# Swaps in a nanobody against a dioxygenase ferredoxin

The nanobody covered a face of its target where acidic side chains lay among exposed nonpolar ones, across several short strands and the loops and helical turns between them. The target was the ferredoxin subunit of a bacterial 3-phenylpropionate/cinnamic acid dioxygenase. Nothing was measured experimentally; all structures and binding effects were computational predictions.

Target: MSYRVGPADQLPEGEALLVEAKDSGAIEDIAVFHAEDGNFYALQDECTHEVASLSEGWIDGCEVECPLHSSSFDLRTGKVLCMPATKDARTYKVSVVDGNLELDI

Starting nanobody: QVQLVESGGGLVQAGGSLRLSCAASGILIEDYSLAWYRQDPGKQRALVARINRLLETKYDDSVKGRFTISRDNAKNTVHLQMNSLKPEDTAVYYCNAFNPRLLRNYWGQGTQVTVSS

Modelled complex:
Amino acid sequence: MSYRVGPADQLPEGEALLVEAKDSGAIEDIAVFHAEDGNFYALQDECTHEVASLSEGWIDGCEVECPLHSSSFDLRTGKVLCMPATKDARTYKVSVVDGNLELDI
Amino acid sequence: QVQLVESGGGLVQAGGSLRLSCAASGILIEDYSLAWYRQDPGKQRALVARINRLLETKYDDSVKGRFTISRDNAKNTVHLQMNSLKPEDTAVYYCNAFNPRLLRNYWGQGTQVTVSS
Repeated sequence: MSYRVGPADQLPEGEALLVEAKDSGAIEDIAVFHAEDGNFYALQDECTHEVASLSEGWIDGCEVECPLHSSSFDLRTGKVLCMPATKDARTYKVSVVDGNLELDI
Repeated sequence: QVQLVESGGGLVQAGGSLRLSCAASGILIEDYSLAWYRQDPGKQRALVARINRLLETKYDDSVKGRFTISRDNAKNTVHLQMNSLKPEDTAVYYCNAFNPRLLRNYWGQGTQVTVSS
């Protein structure tokens, strides 16, 4: 099932968007990232260490740093890259269809 | 109607300083990630500096240590302090505001910065 997020050209490179579960119908909030490689990626929004929003985190290349805890994750795979988090983040498929970001949920 | 209005650009000698200001109306910047971009003729806009809602900052490598981005949520303004200016800093600078919850993205009109040797 796909959810249309909005125009891809409205998400600047290096920024992320929160897609709330109440809007998408997904089981959880999802962060959509425009990574510095020019691609889009999506992870669960909640950091796996503690309550913190990955959509508020810092993108560096294809990685995101959690805003409160210095944990970081690979945007391509969801793999945890440094402590204090020890668990990978769930990934979601995101694509650009007719100029719009779409999530596969 | 949302507007971002830049000011503070102009002509300055190398080694000098400028302070760019961006005044927002129609939005509250506290809800936005804020940035300054530059555009060279014939090129796409490139990030210079960004400041998020948590006051964390990121800079292009070419400006680290020389430029400082700041936000004043009470005055609804964002600034770029540009020190130790070089001729290669010459460009049109644009203010940008992005809402990470609503996919809303706004741009200013741009202000010219020219650095002479």

Numbering ran sequentially along each chain, not by an antibody scheme. Each step changed the best design so far, called the reference.

## 1. Binder Glu56

Glutamate 56 to alanine changed a CDR2 residue that lay against target Trp58. The variant was predicted to be a stronger binder and became the reference. Alanine kept the tryptophan contact, although binder Leu103 lost target Pro7. Removing a negative charge near an acidic surface probably helped.

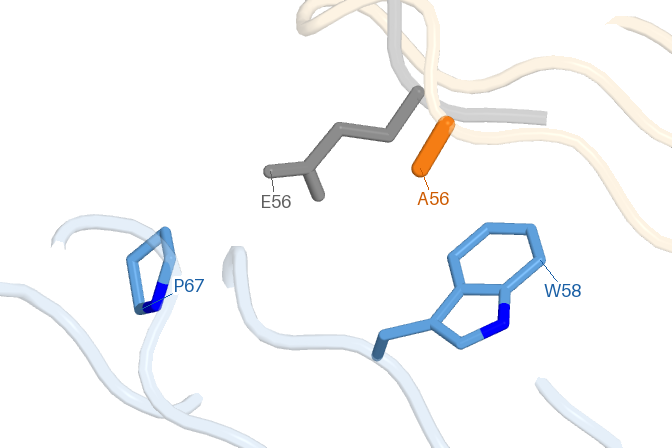
Glutamate 56 to alanine near target Trp58 and Pro67, with the old side chain gray, the new one orange and target residues blue. Only one of the repeated predictions is pictured each time, with dashes for its possible hydrogen bonds; a bond that most other predictions lack is treated as absent in the text.

## 2. Binder Arg50 and Arg101

Arginine 50 to isoleucine came with arginine 101 to asparagine. In CDR2, Arg50 had formed a salt bridge with target Glu15, hydrogen-bonded to the Glu13 backbone and touched Gly14 and Trp58; in CDR3, Arg101 had rested on target Leu18. This form was predicted to grip far less tightly. No reliable pose emerged. Losing Arg50's polar bonds was a plausible cause, but the swaps could not be separated.

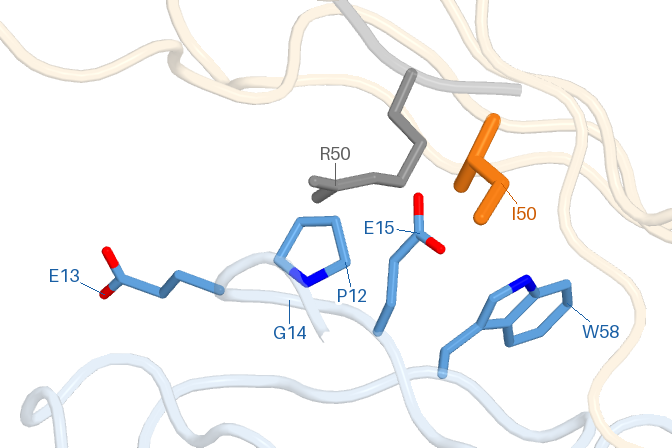
Arginine 50 to isoleucine beside target Glu13, Gly14, Glu15 and Trp58.

## 3. Binder Phe98

Phenylalanine 98 to tryptophan enlarged a CDR3 ring seated on target Leu11, Pro12 and Glu15. The swap sharply reduced predicted binding. The binder could not be placed with confidence, suggesting that the site fitted phenylalanine too closely to accept an indole.

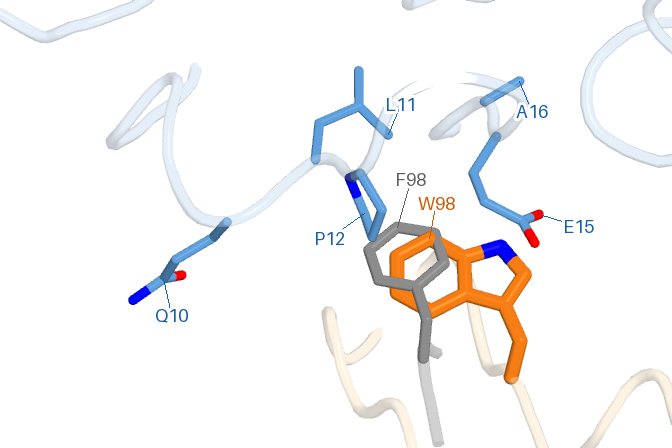
Phenylalanine 98 to tryptophan beside target Leu11, Pro12 and Glu15.

## 4. Binder Lys58

Lysine 58 to leucine replaced a CDR2 residue that bridged to target Glu36 and Asp60 and leaned on Trp58. The model flagged it as probably much looser than the reference. Leucine still touched the tryptophan, but both salt bridges went, as did binder Asn52's contact with that ring. The lysine's charge evidently mattered.

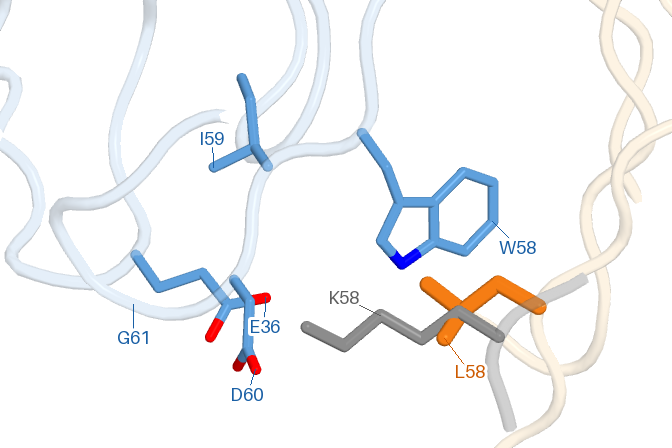
Lysine 58 to leucine among target Glu36, Trp58 and Asp60.

## 5. Binder Leu102 and Leu103

Leucine 102 to glutamine and leucine 103 to tyrosine altered CDR3. Leu102 had only grazed target Leu17, while Leu103 covered Gly6, Gln10, Leu11 and Leu17. Against the reference, the pair likely lost heavily on binding. Gln102 made no lasting contact, Tyr103 kept only target Gly6 and Leu17, and binder Asn105 left Pro12. Added polarity may have suited this largely nonpolar patch poorly, though neither swap was tested alone.

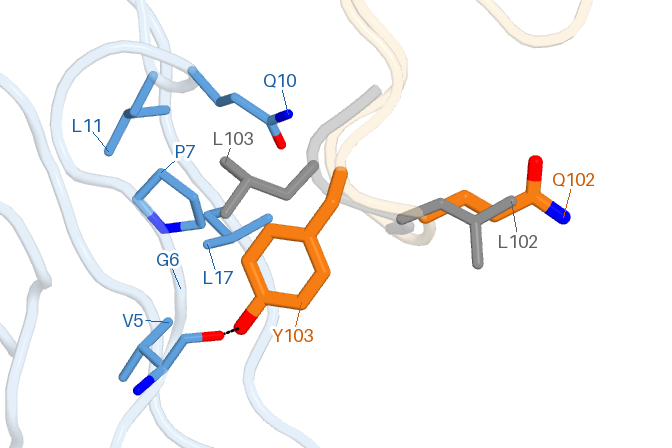
Leucine 102 to glutamine and leucine 103 to tyrosine near target Gly6, Leu11 and Leu17.

## 6. Binder Arg101

Arginine 101 to glutamate reversed the charge of the residue resting on target Leu18. The prediction was a loss of affinity. Glutamate kept that contact but sat near target Glu56, where like charges probably repelled. The bridge from binder Lys58 to target Asp60 also disappeared.

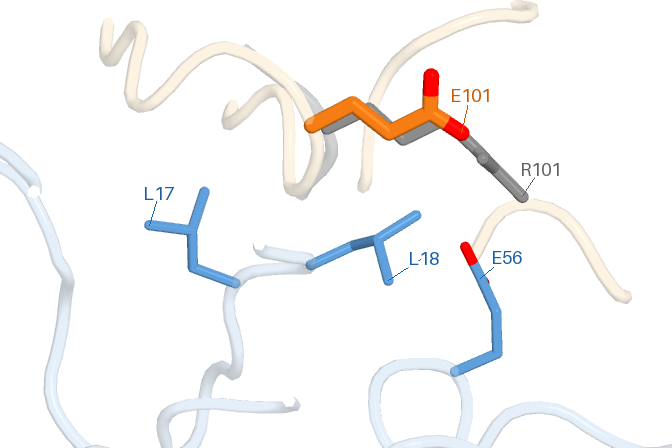
Arginine 101 to glutamate near target Leu18 and Glu56.

## 7. Binder Arg50 and Lys58

Arginine 50 to leucine and lysine 58 to valine replaced the partners of target Glu15, Glu36 and Asp60. The variant was predicted to be a far weaker binder. It had no dependable pose. As in step 4, the likely problem was that nonpolar side chains could not pair with these carboxylates, though each swap's share was unknown.

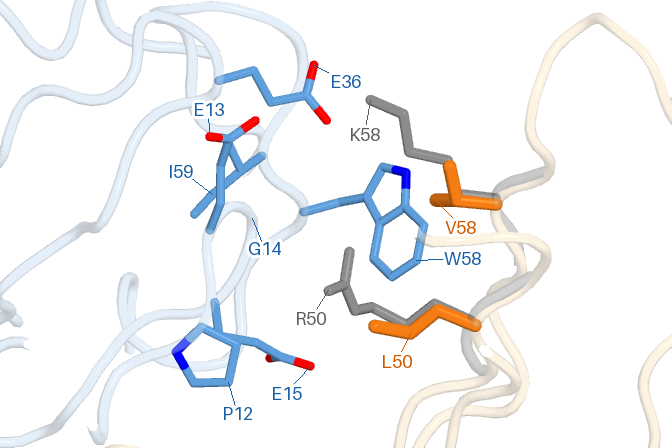
Arginine 50 to leucine and lysine 58 to valine, laid onto the reference pose near target Glu15, Glu36 and Trp58.

## 8. Binder Asn52

Asparagine 52 to aspartate changed a CDR2 residue touching target Trp58. This form was expected to grip much less tightly. No convincing complex was found. Since the two side chains were nearly the same shape, the new negative charge near target Glu56 was the likely cause.

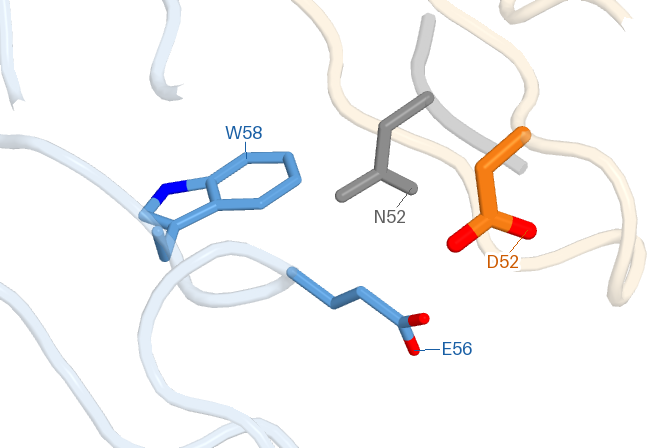
Asparagine 52 to aspartate near target Glu56 and Trp58.

## 9. Binder Arg50

Arginine 50 to lysine shortened the side chain that held target Glu15 and the Glu13 backbone. The swap reduced predicted binding. Lysine kept the salt bridge and the Trp58 contact, but its hydrogen bond moved to the Gly14 backbone and it packed less extensively. Arginine's broad guanidinium group seemed to offer more than charge alone.

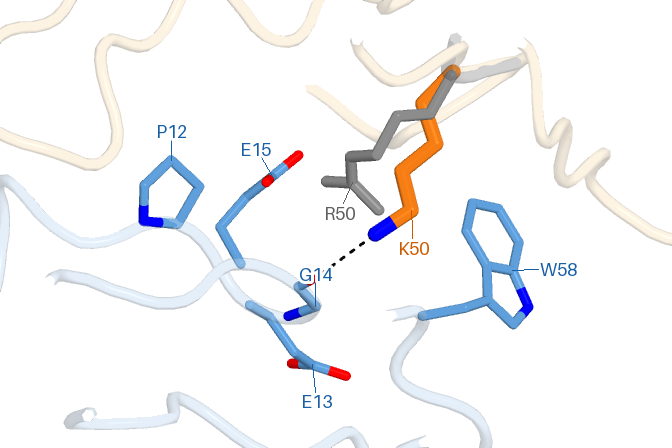
Arginine 50 to lysine beside target Glu13, Gly14 and Glu15.

## 10. Binder Phe98 and Arg101

Phenylalanine 98 to serine and arginine 101 to lysine changed the residues over target Pro12 and Leu18, respectively. The pair was flagged as probably far looser. Its placement was uncertain. Lysine preserved the charge, so losing the ring was the likelier explanation, though an unproven one.

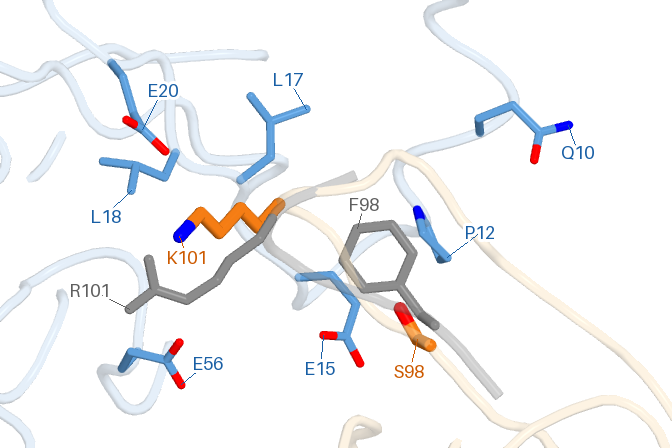
Phenylalanine 98 to serine and arginine 101 to lysine near target Pro12, Glu15 and Leu18.

## 11. Binder Leu103

Leucine 103 to serine shrank the residue covering target Gly6, Gln10, Leu11 and Leu17. It likely lost to the reference by a wide margin. The model settled on no clear pose, presumably because a small polar side chain left this patch uncovered.

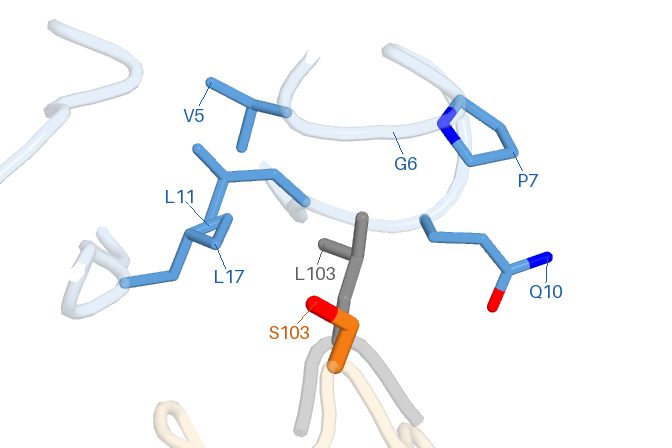
Leucine 103 to serine near target Gly6, Gln10, Leu11 and Leu17.

## 12. Binder Phe98 and Asn105

Phenylalanine 98 to glutamate and asparagine 105 to arginine changed the CDR3 residues flanking target Pro12; Asn105 had also touched Gln10. A large affinity loss was predicted. No trustworthy pose resulted. Glutamate would have replaced ring packing with a like charge beside target Glu15, but the arginine could also have contributed.

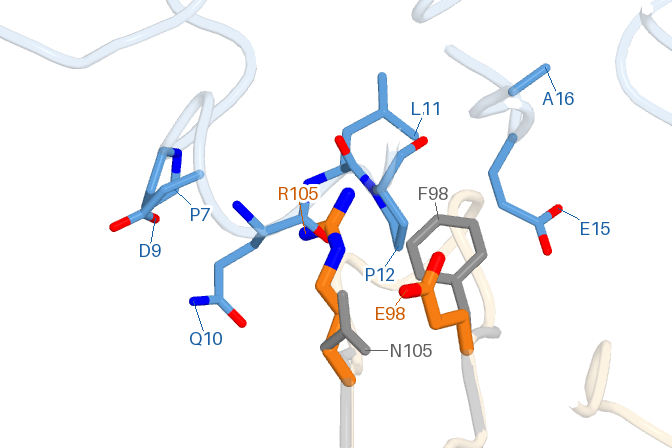
Phenylalanine 98 to glutamate and asparagine 105 to arginine, laid onto the reference pose near target Gln10, Pro12 and Glu15.

## 13. Binder Ala56

Alanine 56 to arginine revisited the position from step 1, against target Trp58. The variant was predicted to be a stronger binder and became the reference. Arginine kept that contact and added a salt bridge to target Glu65. The progression from negative to neutral to positive suggested that charge governed this position.

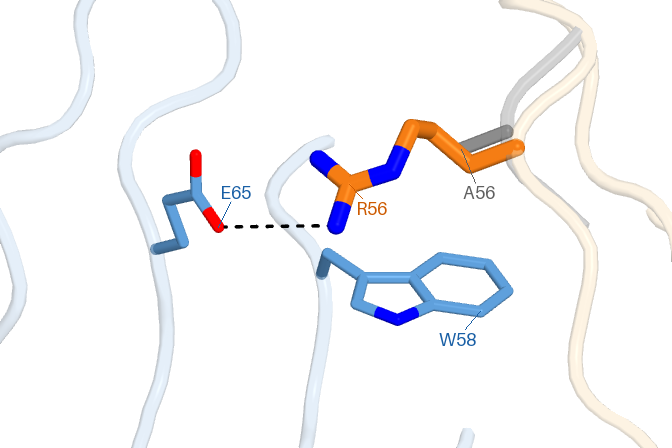
Alanine 56 to arginine beside target Trp58 and Glu65.

## 14. Binder Arg53

Arginine 53 to tyrosine replaced a CDR2 salt-bridge partner of target Glu56. This form was predicted to grip less tightly. Tyrosine lay against the glutamate and hydrogen-bonded to it, but a neutral bond apparently could not make up for the ion pair.

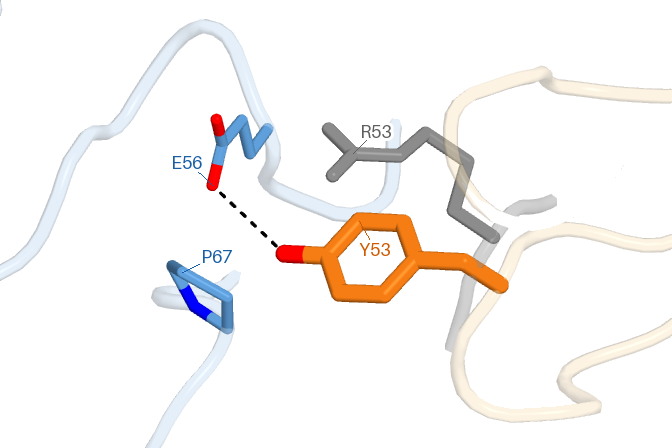
Arginine 53 to tyrosine near target Glu56 and Pro67.

## 15. Binder Pro100 and Leu103

Proline 100 to arginine came with leucine 103 to phenylalanine. In CDR3, Pro100 had shared a backbone hydrogen bond with target Leu18, and Leu103 had covered the patch around Leu11 and Leu17. Together they boosted predicted binding, and the variant became the reference.

Arg100 kept the backbone bond, hydrogen-bonded to target Ser55 and bridged to Glu56, while binder Arg101 gave up a bridge to that glutamate. Phe103 kept leucine's contacts and added target Val5 and Pro7, covering more than tyrosine had in step 5. Either swap, or both, could have produced the gain.

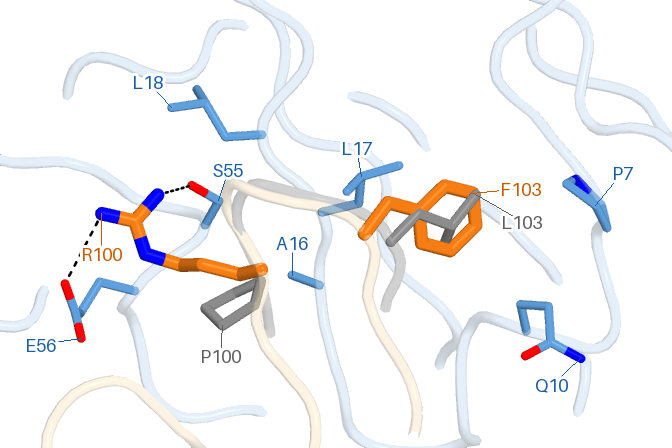
Proline 100 to arginine and leucine 103 to phenylalanine near target Pro7, Leu17, Leu18, Ser55 and Glu56.

## 16. Binder Ser33

Serine 33 to arginine enlarged a CDR1 residue hydrogen-bonded to target Glu15. It was flagged as probably looser than the reference. Arginine bridged to Glu15 and touched Pro12, but binder Arg50 traded its Glu13 backbone bond for contacts with Gly14, Glu36 and Trp58, and binder Leu54 left target Pro67. Two arginines may have crowded one glutamate.

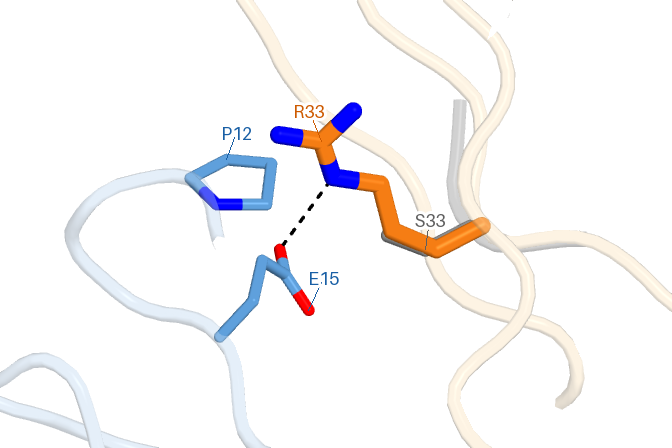
Serine 33 to arginine beside target Pro12 and Glu15.

## 17. Binder Asn96

Asparagine 96 to isoleucine changed a CDR3 residue that only brushed target Pro12. Against the reference, it likely lost badly on binding. Isoleucine made no steady contact, and binder Arg50 shifted toward target Glu36, losing its Glu15 salt bridge and Glu13 backbone bond. The effect seemed indirect, and the contacts did not explain why Arg50 moved.

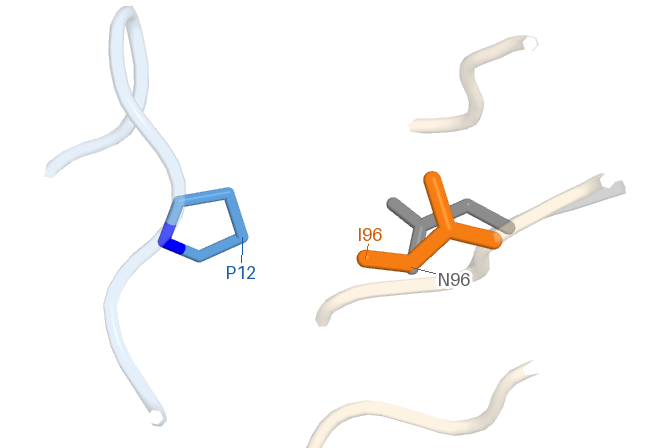
Asparagine 96 to isoleucine near target Pro12.

## What the predictions favored

The best design came from step 15 and carried glutamate 56 to arginine, proline 100 to arginine and leucine 103 to phenylalanine. It was predicted to bind far better than the start, with a confidently modelled interface.

Final nanobody: QVQLVESGGGLVQAGGSLRLSCAASGILIEDYSLAWYRQDPGKQRALVARINRLLRTKYDDSVKGRFTISRDNAKNTVHLQMNSLKPEDTAVYYCNAFNRRLFRNYWGQGTQVTVSS

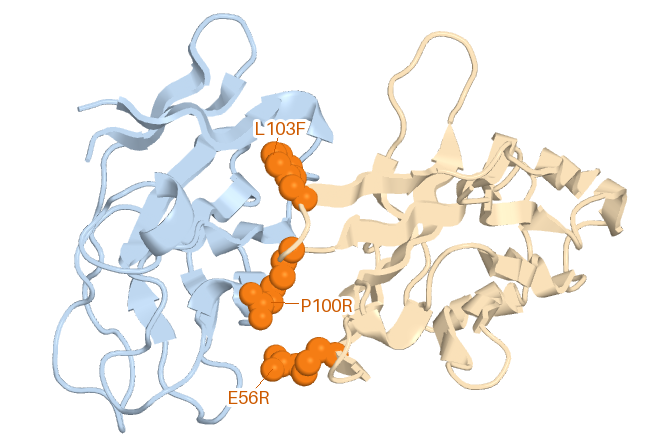
The final complex, with the target pale blue, the binder pale orange and side chains that differ from the start as orange spheres.

The predictions favored positive side chains matched to particular target carboxylates: binder Arg50 to Glu15, Arg53 to Glu56, Arg56 to Glu65, and Lys58 to Glu36 and Asp60. They also favored nonpolar cover, with binder Phe98 on target Leu11 and Pro12 and a large hydrophobic residue at 103 over Leu11 and Leu17. Binder Arg100, reaching target Glu56, and Phe103 were supported only as a pair.

They disfavored acidic residues at binder positions 52, 56 and 101, removal of the charge at 53 or 58, tryptophan at 98 and serine at 103. Positive charge alone was not enough: near target Glu15, the predictions preferred arginine to lysine at binder position 50, with the small Ser33 and the barely contacting Asn96 left in place.